# Designing a minibinder for KH domain containing 1 like

The target is the rodent protein KH domain containing 1 like, possibly a single domain of it.

Target sequence: MSTLGKKAWWTLPENFHSPLVLYMEEDLEKHIFGQGDEYLHSIEVHSHTLIQLEPWFTATGQTRVIVVGPPRARKWLLSMIRSLGSRDWCCQDQ

The binder is a helical miniprotein of 90 residues.

Starting design: MTIEEIYKFRKKFRQSPKARFILRSLLAKRVKKNLSEADAIYFKFLTRLLIRILIDPDESSVEEFEQLKEAFYEAFGVDLEEVLEELEEQ

A model of the two together, with the target as the first chain:
Amino acid sequence: MSTLGKKAWWTLPENFHSPLVLYMEEDLEKHIFGQGDEYLHSIEVHSHTLIQLEPWFTATGQTRVIVVGPPRARKWLLSMIRSLGSRDWCCQDQ
Amino acid sequence: MTIEEIYKFRKKFRQSPKARFILRSLLAKRVKKNLSEADAIYFKFLTRLLIRILIDPDESSVEEFEQLKEAFYEAFGVDLEEVLEELEEQ
């Protein structure tokens, strides 16, 4: 039995006013979201965010990542992305 | 909308590759041209959620559609029932 409200977080326009904008290398993008973005939806559901990927946005081929959601959800997702960008997964690629 | 009506749109989207483009166009012409950056972002994401519901519906999709209908109307003055009726005429 849940006492939580029925409205989804995306019904509140204020959750879209301060997007988190990141630029990441293609290799990191594919590591996090999968080769064909196969993990994107699962990540959005579990992080309570919505994420737009814009590949080849910069002249050097970086992907622009736009994250919207409640402030705590955006902060959590940023922390996870920074953790996954650590040298642990880079060492495995070598 | 009923779940059966939502499943009808799923069939249309699977049979017509242009249906997504037409839906986006019908939504865009109903929205003012000078949206703020925040409103443009919101419009884009709400549109993506709508398309997801229509292409891949489940038992929660009726409730999600009703919330989308309210959100589109409150934020942009767009009546989704009118949009979907027009989409069916295409």

All structures and binding effects here come from computation, not measurement, and may be mistaken.

The target's site combines a helical patch (W10, T11, P13, F16), a largely nonpolar strand surface (L50, I51, Q52, I66, V68) and a polar rim (H41, E44, E54). The starting binder meets it mainly through helix 3. Binder F45 lies on the strands, while Y42 rests against target P13 and F16 and hydrogen bonds to the backbone of W10 and T11. Binder K44 and R48 form salt bridges with target E54 and E44, respectively. Binder L49, together with Q67 and L68 of helix 4, surrounds target W10.

Each variant is compared with the working design, the best one so far.

## I22K, A38F and F45M

Introducing I22K, A38F and F45M gives a predicted decline in binding. In helix 3, F38 lies against target P19 and I66, whereas alanine touched H17. M45 keeps the strand contacts but loses target F16, and binder Y42 loses P13. Position 22, in helix 2, stays clear of the target. The binder may be shifting toward the strands at the expense of the helical patch.

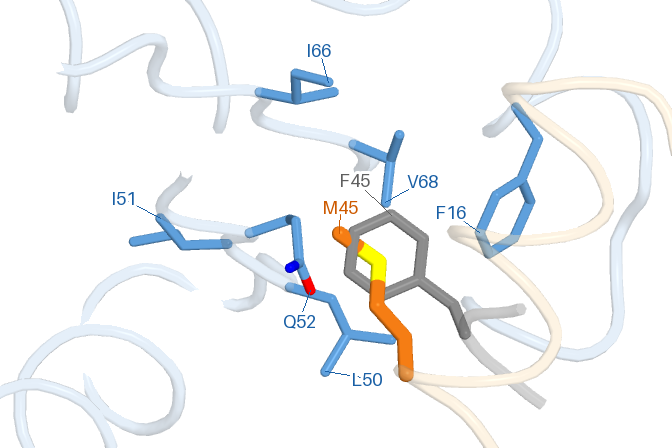
F45M beside target F16, L50, Q52 and V68, with the old side chain gray, the new one orange and target residues blue. In every panel, a dashed line is a polar contact in that particular model; the text counts only contacts that most of the models share.

## Y42E, E63D and Q67L

Taken together, Y42E, E63D and Q67L appear to disfavor predicted binding strongly. The variant cannot be placed reliably on the target. Glutamate replaces a ring that covered target P13 and F16, and leucine lacks the amide with which Q67 could hydrogen bond to the backbone of target A8. Either loss seems more serious than shortening E63, which only grazed target K6.

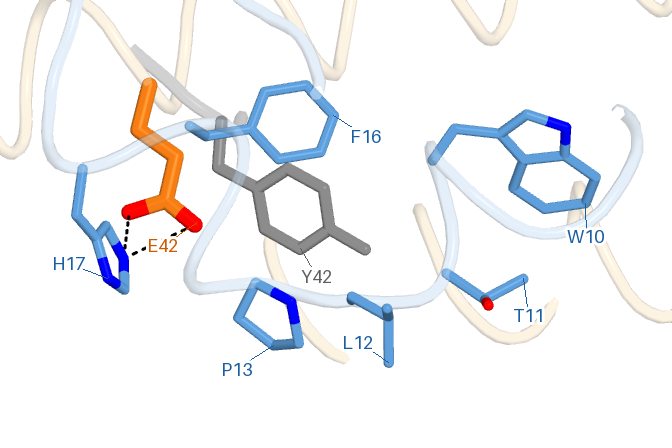
Y42E near target W10, T11, P13 and F16.

## K44E, L49V and L68E

For K44E, L49V and L68E, the prediction is much worse, with no dependable binding arrangement. Binder position 44 now carries the same charge as its former partner, target E54. Both leucines lay against target W10; one becomes shorter and the other charged. Repulsion and poorer burial of the tryptophan are both plausible causes.

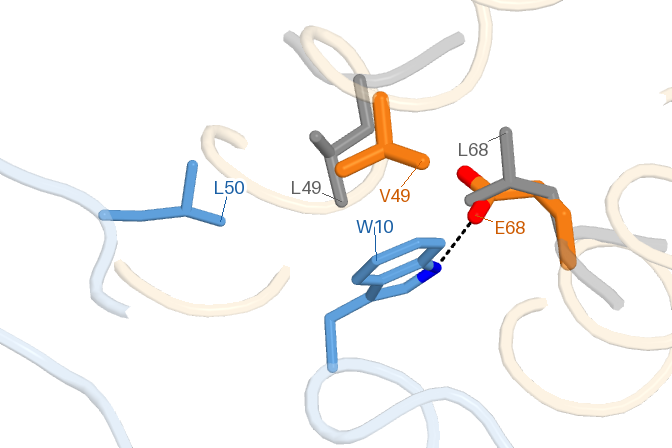
L49V and L68E with target W10 and L50.

## F45M and D56Y

Introduce F45M and D56Y, and modelled binding declines. M45 keeps the phenylalanine's partners and adds target I66, while loop position 56 makes no lasting contact as either residue. Binder A38 loses target H17, but the contacts offer little else to explain the decline.

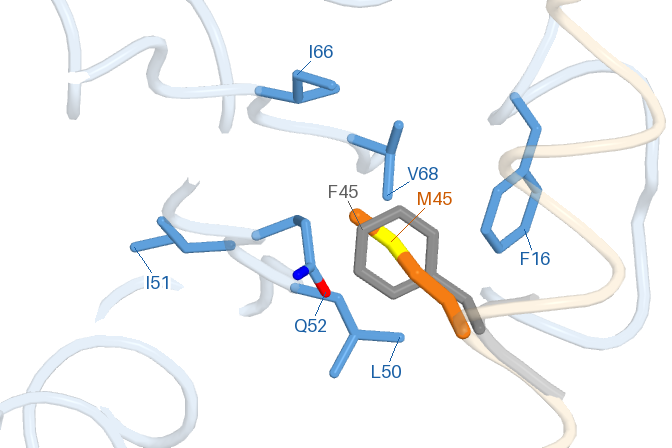
F45M among target F16, L50, I51, Q52, I66 and V68.

## Y42R, F45M and E64D

As a set, Y42R, F45M and E64D appear to favor binding in the prediction. R42 gives up the tyrosine's backbone hydrogen bonds but stays against target P13 and F16, as arginine's long chain and flat tip allow. Flexible M45 spans target F16 and the strands, including I66. In helix 4, D64 settles against target W10, which glutamate only brushed.

The gain comes despite losing binder L49's contact with target L50 and binder E70's salt bridge to target K7. F45M also occurs in two poorer variants, so the combination seems to matter. All three substitutions enter the working design.

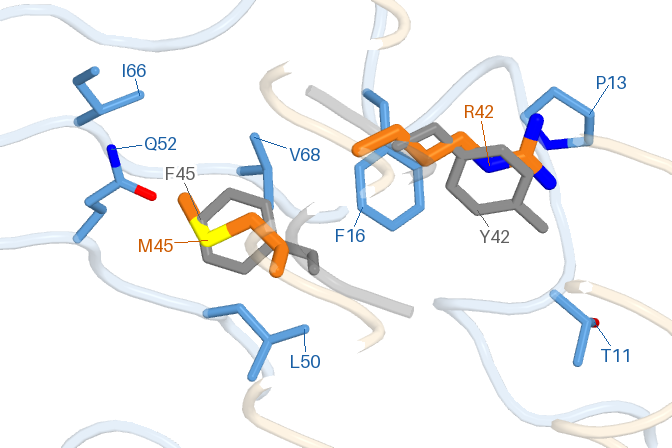
F45M and Y42R with target P13, F16, L50, I66 and V68.

## M45R and S60K

The computed verdict on M45R and S60K is much worse, and no convincing complex forms. S60, in helix 4, had no regular target partner. M45 sat among target F16, L50, I66 and V68, so the likelier cause is the cost of burying arginine's charge there.

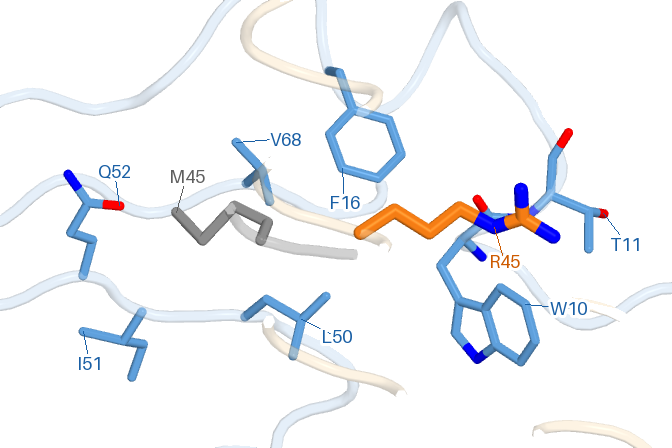
M45R, superimposed on the earlier design's pose, near target F16, L50 and V68.

## E5A and A71I

Introducing E5A and A71I brings a steep predicted decline, leaving the binder's placement uncertain. Neither E5 in helix 1 nor A71 in helix 4 touched the target consistently, so lost contacts do not explain it. The bulkier isoleucine might disturb the binder's own helix packing.

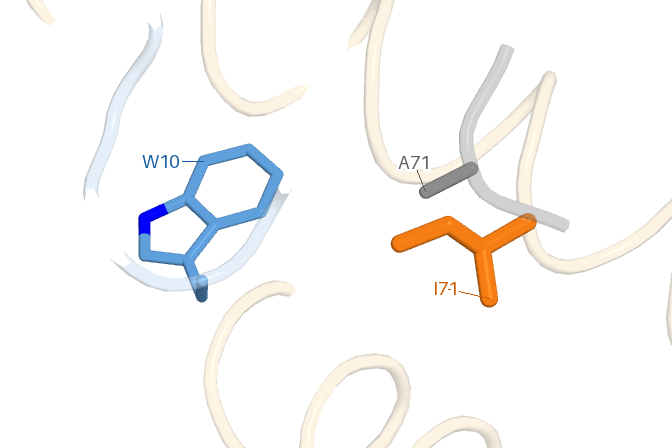
A71I, superimposed on the earlier design's pose, with target W10.

## R42K, E63L and Q67I

Together, R42K, E63L and Q67I appear to weaken modelled binding greatly. K42 keeps the positive charge and target F16 but misses P13, suggesting that shape matters here. I67 still touches target W10 but loses T11 and the hydrogen bond to A8. L63 drops glutamate's faint contacts with the target's N-terminus, and binder D64 leaves W10.

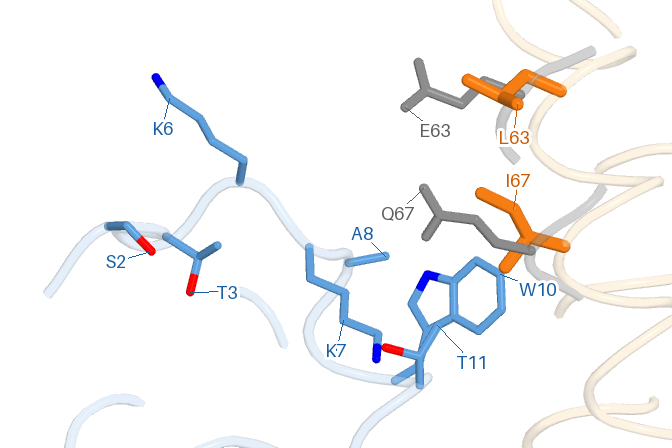
Q67I and E63L near target K6, A8, W10 and T11.

## R42I and R48Y

In short, R42I and R48Y are predicted to be much worse. No trustworthy complex emerges. R48 paired with target E44 and hydrogen bonded to the backbone of I51, a double role that uncharged tyrosine cannot fill. The shorter isoleucine at 42 may also cover target P13 and F16 less well.

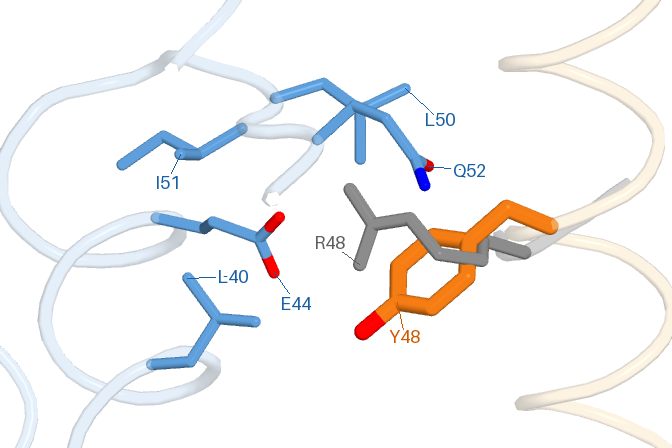
R48Y with target L40, E44, L50, I51 and Q52.

## M45K, R52K and L68R

Introduce M45K, R52K and L68R, and expected binding falls sharply, with no settled position on the target. Charges replace nonpolar side chains both on the target's strands and beside its W10, probably at a high cost in lost hydration. Lysine at 52 may also be a poor substitute for the arginine that engaged target H41 and E44.

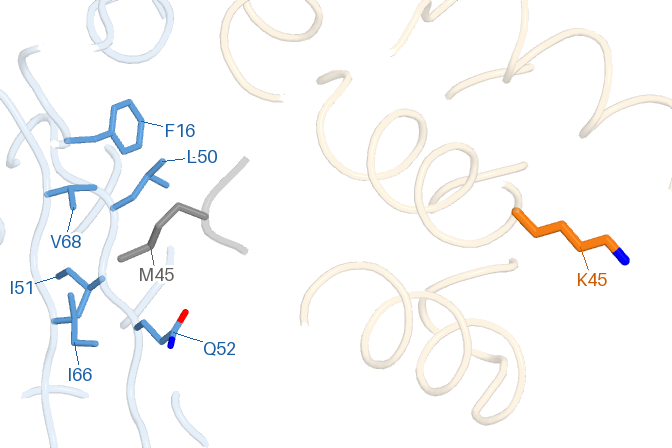
M45K, superimposed on the earlier design's pose, among target F16, L50, I66 and V68.

## A38F and D56Y

As a pair, A38F and D56Y appear to favor predicted binding. Neither position had a persistent contact in the working design. Now F38 covers target P13, F16 and H17, and Y56 rests against target H41, so rings extend the interface at both ends of helix 3. Binder L46 gains target F16 and L49 regains L50, although Q67 loses T11.

Each substitution appeared earlier in a poorer variant, where F38 lay elsewhere or Y56 found no partner. Their value probably depends on the surrounding residues. Both join the working design.

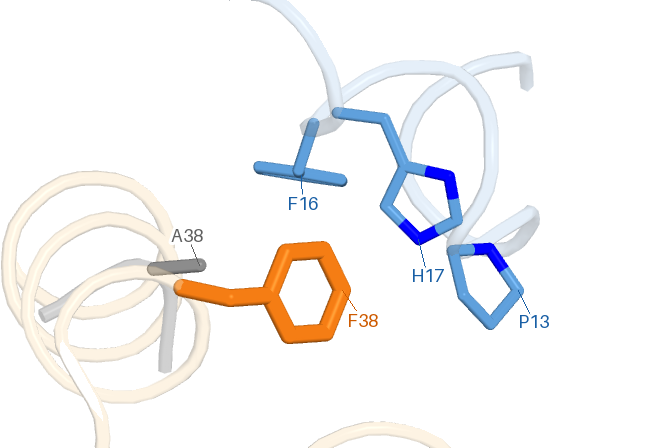
A38F with target P13, F16 and H17.

## F38M and L46E

The prediction for F38M and L46E comes down to much worse. M38 keeps target H17 and reaches P19 but leaves P13 and F16. In helix 3, E46 retains target F16 but loses the leucine's contact with W10. The helical patch probably suffers from losing a ring and gaining a nearby charge.

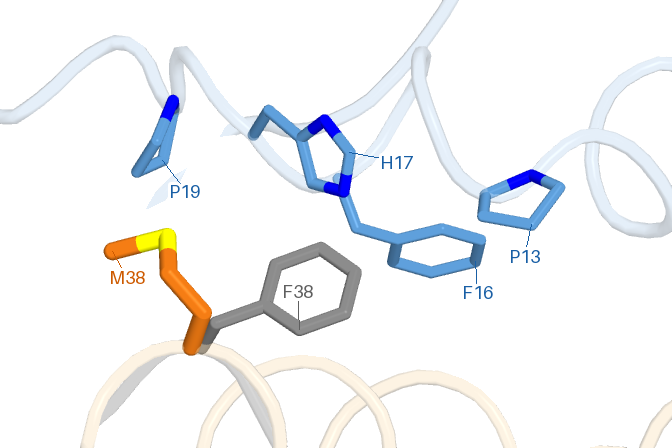
F38M with target P13, F16, H17 and P19.

## L49H, D64N and Q67E

Introducing L49H, D64N and Q67E produces a large drop in computed binding. H49 retains target W10 but not L50, and N64 only skims W10. E67 loses the hydrogen bond to the backbone of target A8, possibly because a carboxylate, unlike an amide, cannot donate one. Small changes around one tryptophan may add up.

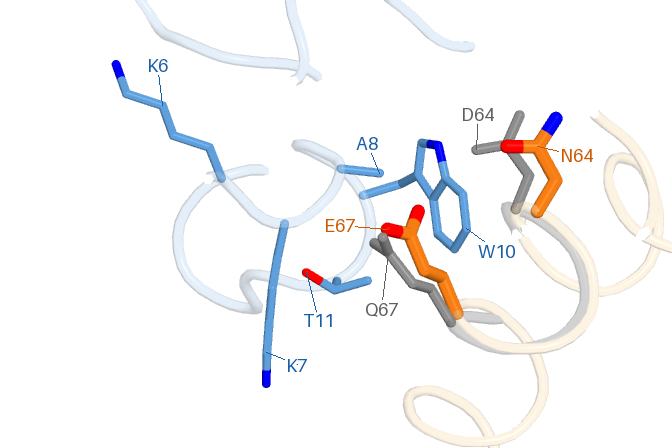
Q67E and D64N near target A8, W10 and T11.

## R42I, L49I and D64K

In combination, R42I, L49I and D64K appear strongly unfavorable to modelled binding. I49 keeps the leucine's partners, but I42 loses target P13 and K64 hardly reaches W10. Binder F38 moves from target P13 and H17 toward P19 and V68, and M45 loses F16. A new salt bridge from binder E37 to target R64 apparently cannot offset this retreat from the helical patch.

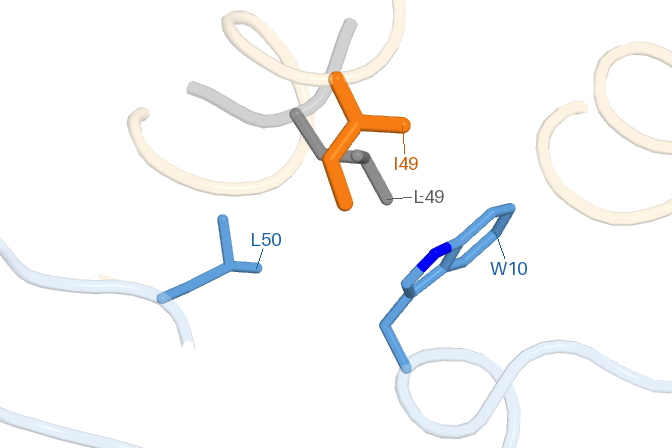
L49I with target W10 and L50.

## R48F, L49F and D64N

Summed up, R48F, L49F and D64N are predicted to be far worse. F49 and N64 keep their predecessors' contacts. F48, however, loses the salt bridge to target E44 and the hydrogen bond to I51, and merely grazes Q52. Binder F38 also leaves target P13 and F16. These losses seem to outweigh new bonds from binder R42 to the backbone of target W10 and T11, and from binder E70 to target K7.

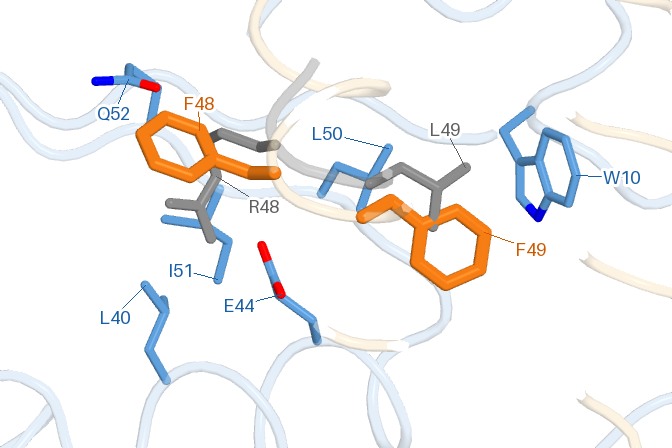
R48F and L49F with target W10, E44, L50, I51 and Q52.

## F38W, R48E and L49E

Introduce F38W, R48E and L49E, and predicted binding deteriorates severely, with no credible docked structure. E48 would face the like charge of target E44, and E49 would sit against nonpolar W10 and L50. With two such likely liabilities, the variant says little about tryptophan at 38.

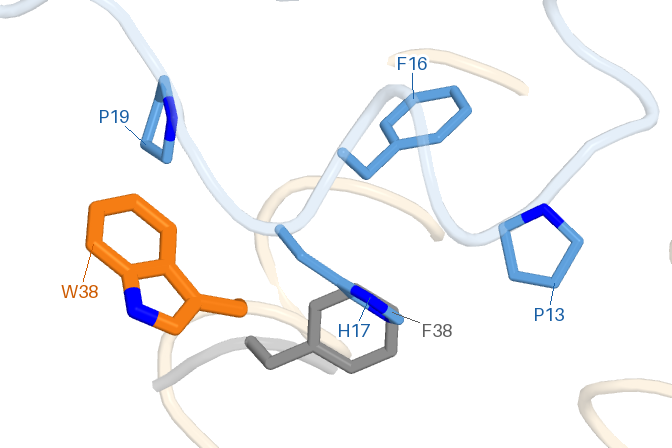
F38W with target P13, F16, H17 and P19.

## I41F, M45L and Y56Q

Taken together, I41F, M45L and Y56Q appear about neutral for predicted binding. In helix 3, F41 lies against target I66 and V68, whereas isoleucine only brushed P19 and V68. L45 keeps target F16, L50, Q52 and V68 but loses I51 and I66, and Q56 scarcely meets target H41. Gains and losses may cancel. The working design stays unchanged.

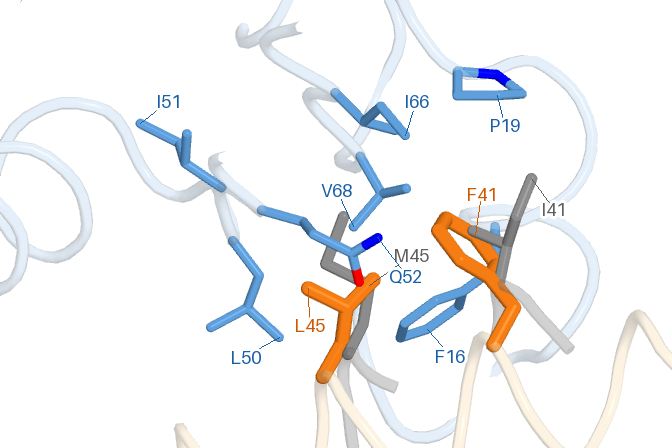
M45L and I41F with target F16, P19, L50, I66 and V68.

## F21E, Q67M and L68A

The modelled outcome of F21E, Q67M and L68A is much worse. M67 touches target A8, W10 and T11 but loses the backbone hydrogen bond. A68 still meets W10, with far less surface to offer. Binder D64 loses W10, and F38 loses P13. Position 21, in helix 2, is away from the target, though a charge there could unsettle the binder's fold.

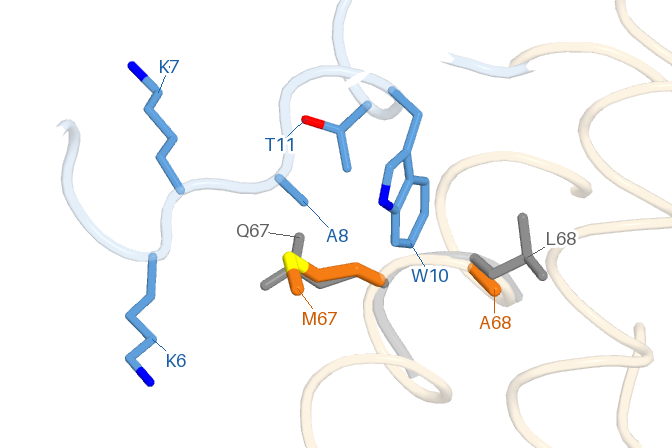
Q67M and L68A near target A8, W10 and T11.

## R42H, D64E and L68F

Introducing R42H, D64E and L68F lowers predicted binding. H42 keeps target P13 and F16, and E64 and F68 both keep W10. Binder A71 gains target T11 while F38 loses P13. Such similar contacts do not clearly account for the decline.

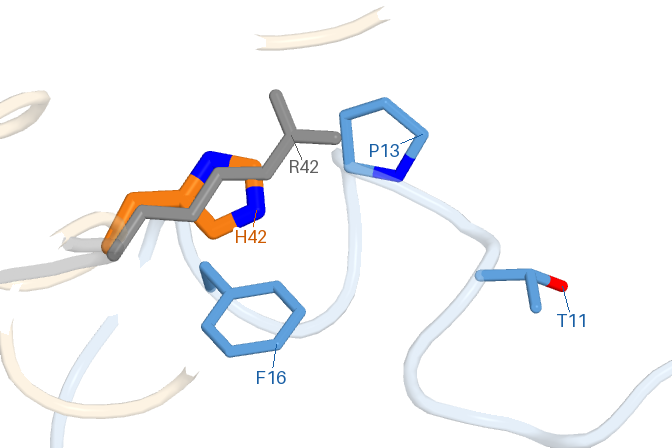
R42H with target T11, P13 and F16.

## The resulting design

The best design overall carries A38F, Y42R, F45M, D56Y and E64D. It is predicted to bind far better than the starting design, and its interface is modelled with confidence.

Final sequence: MTIEEIYKFRKKFRQSPKARFILRSLLAKRVKKNLSEFDAIRFKMLTRLLIRILIYPDESSVEDFEQLKEAFYEAFGVDLEEVLEELEEQ

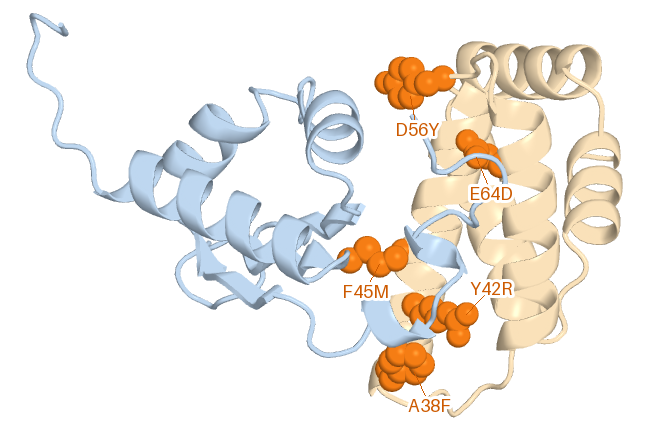
The final complex, with the target pale blue, the binder pale orange and side chains that differ from the start as orange spheres.

## What this target asks of a binder

Every variant combines substitutions, so preferences at single positions are inferences.

The predictions favor a nonpolar center. Binder position 45 needs a hydrophobic side chain across target F16 and the strands. Methionine serves in the best design, and leucine is tolerated alongside I41F and Y56Q. Leucines at 46, 49 and 68, with D64 and Q67, enclose target W10, and the Q67 amide also anchors to the backbone of target A8.

At the edges, the predictions favor broad side chains: binder F38 and R42 over target P13 and F16, and Y56 against target H41. They also favor positive residues opposite the acidic rim, with binder K44 facing target E54, and R48 and R52 facing target E44.

The changes to avoid, by these predictions, are charges at binder positions 45, 46, 49 or 68, acids facing the acidic rim, replacement of R48 or Q67, and combinations that draw the binder away from target P13 and F16.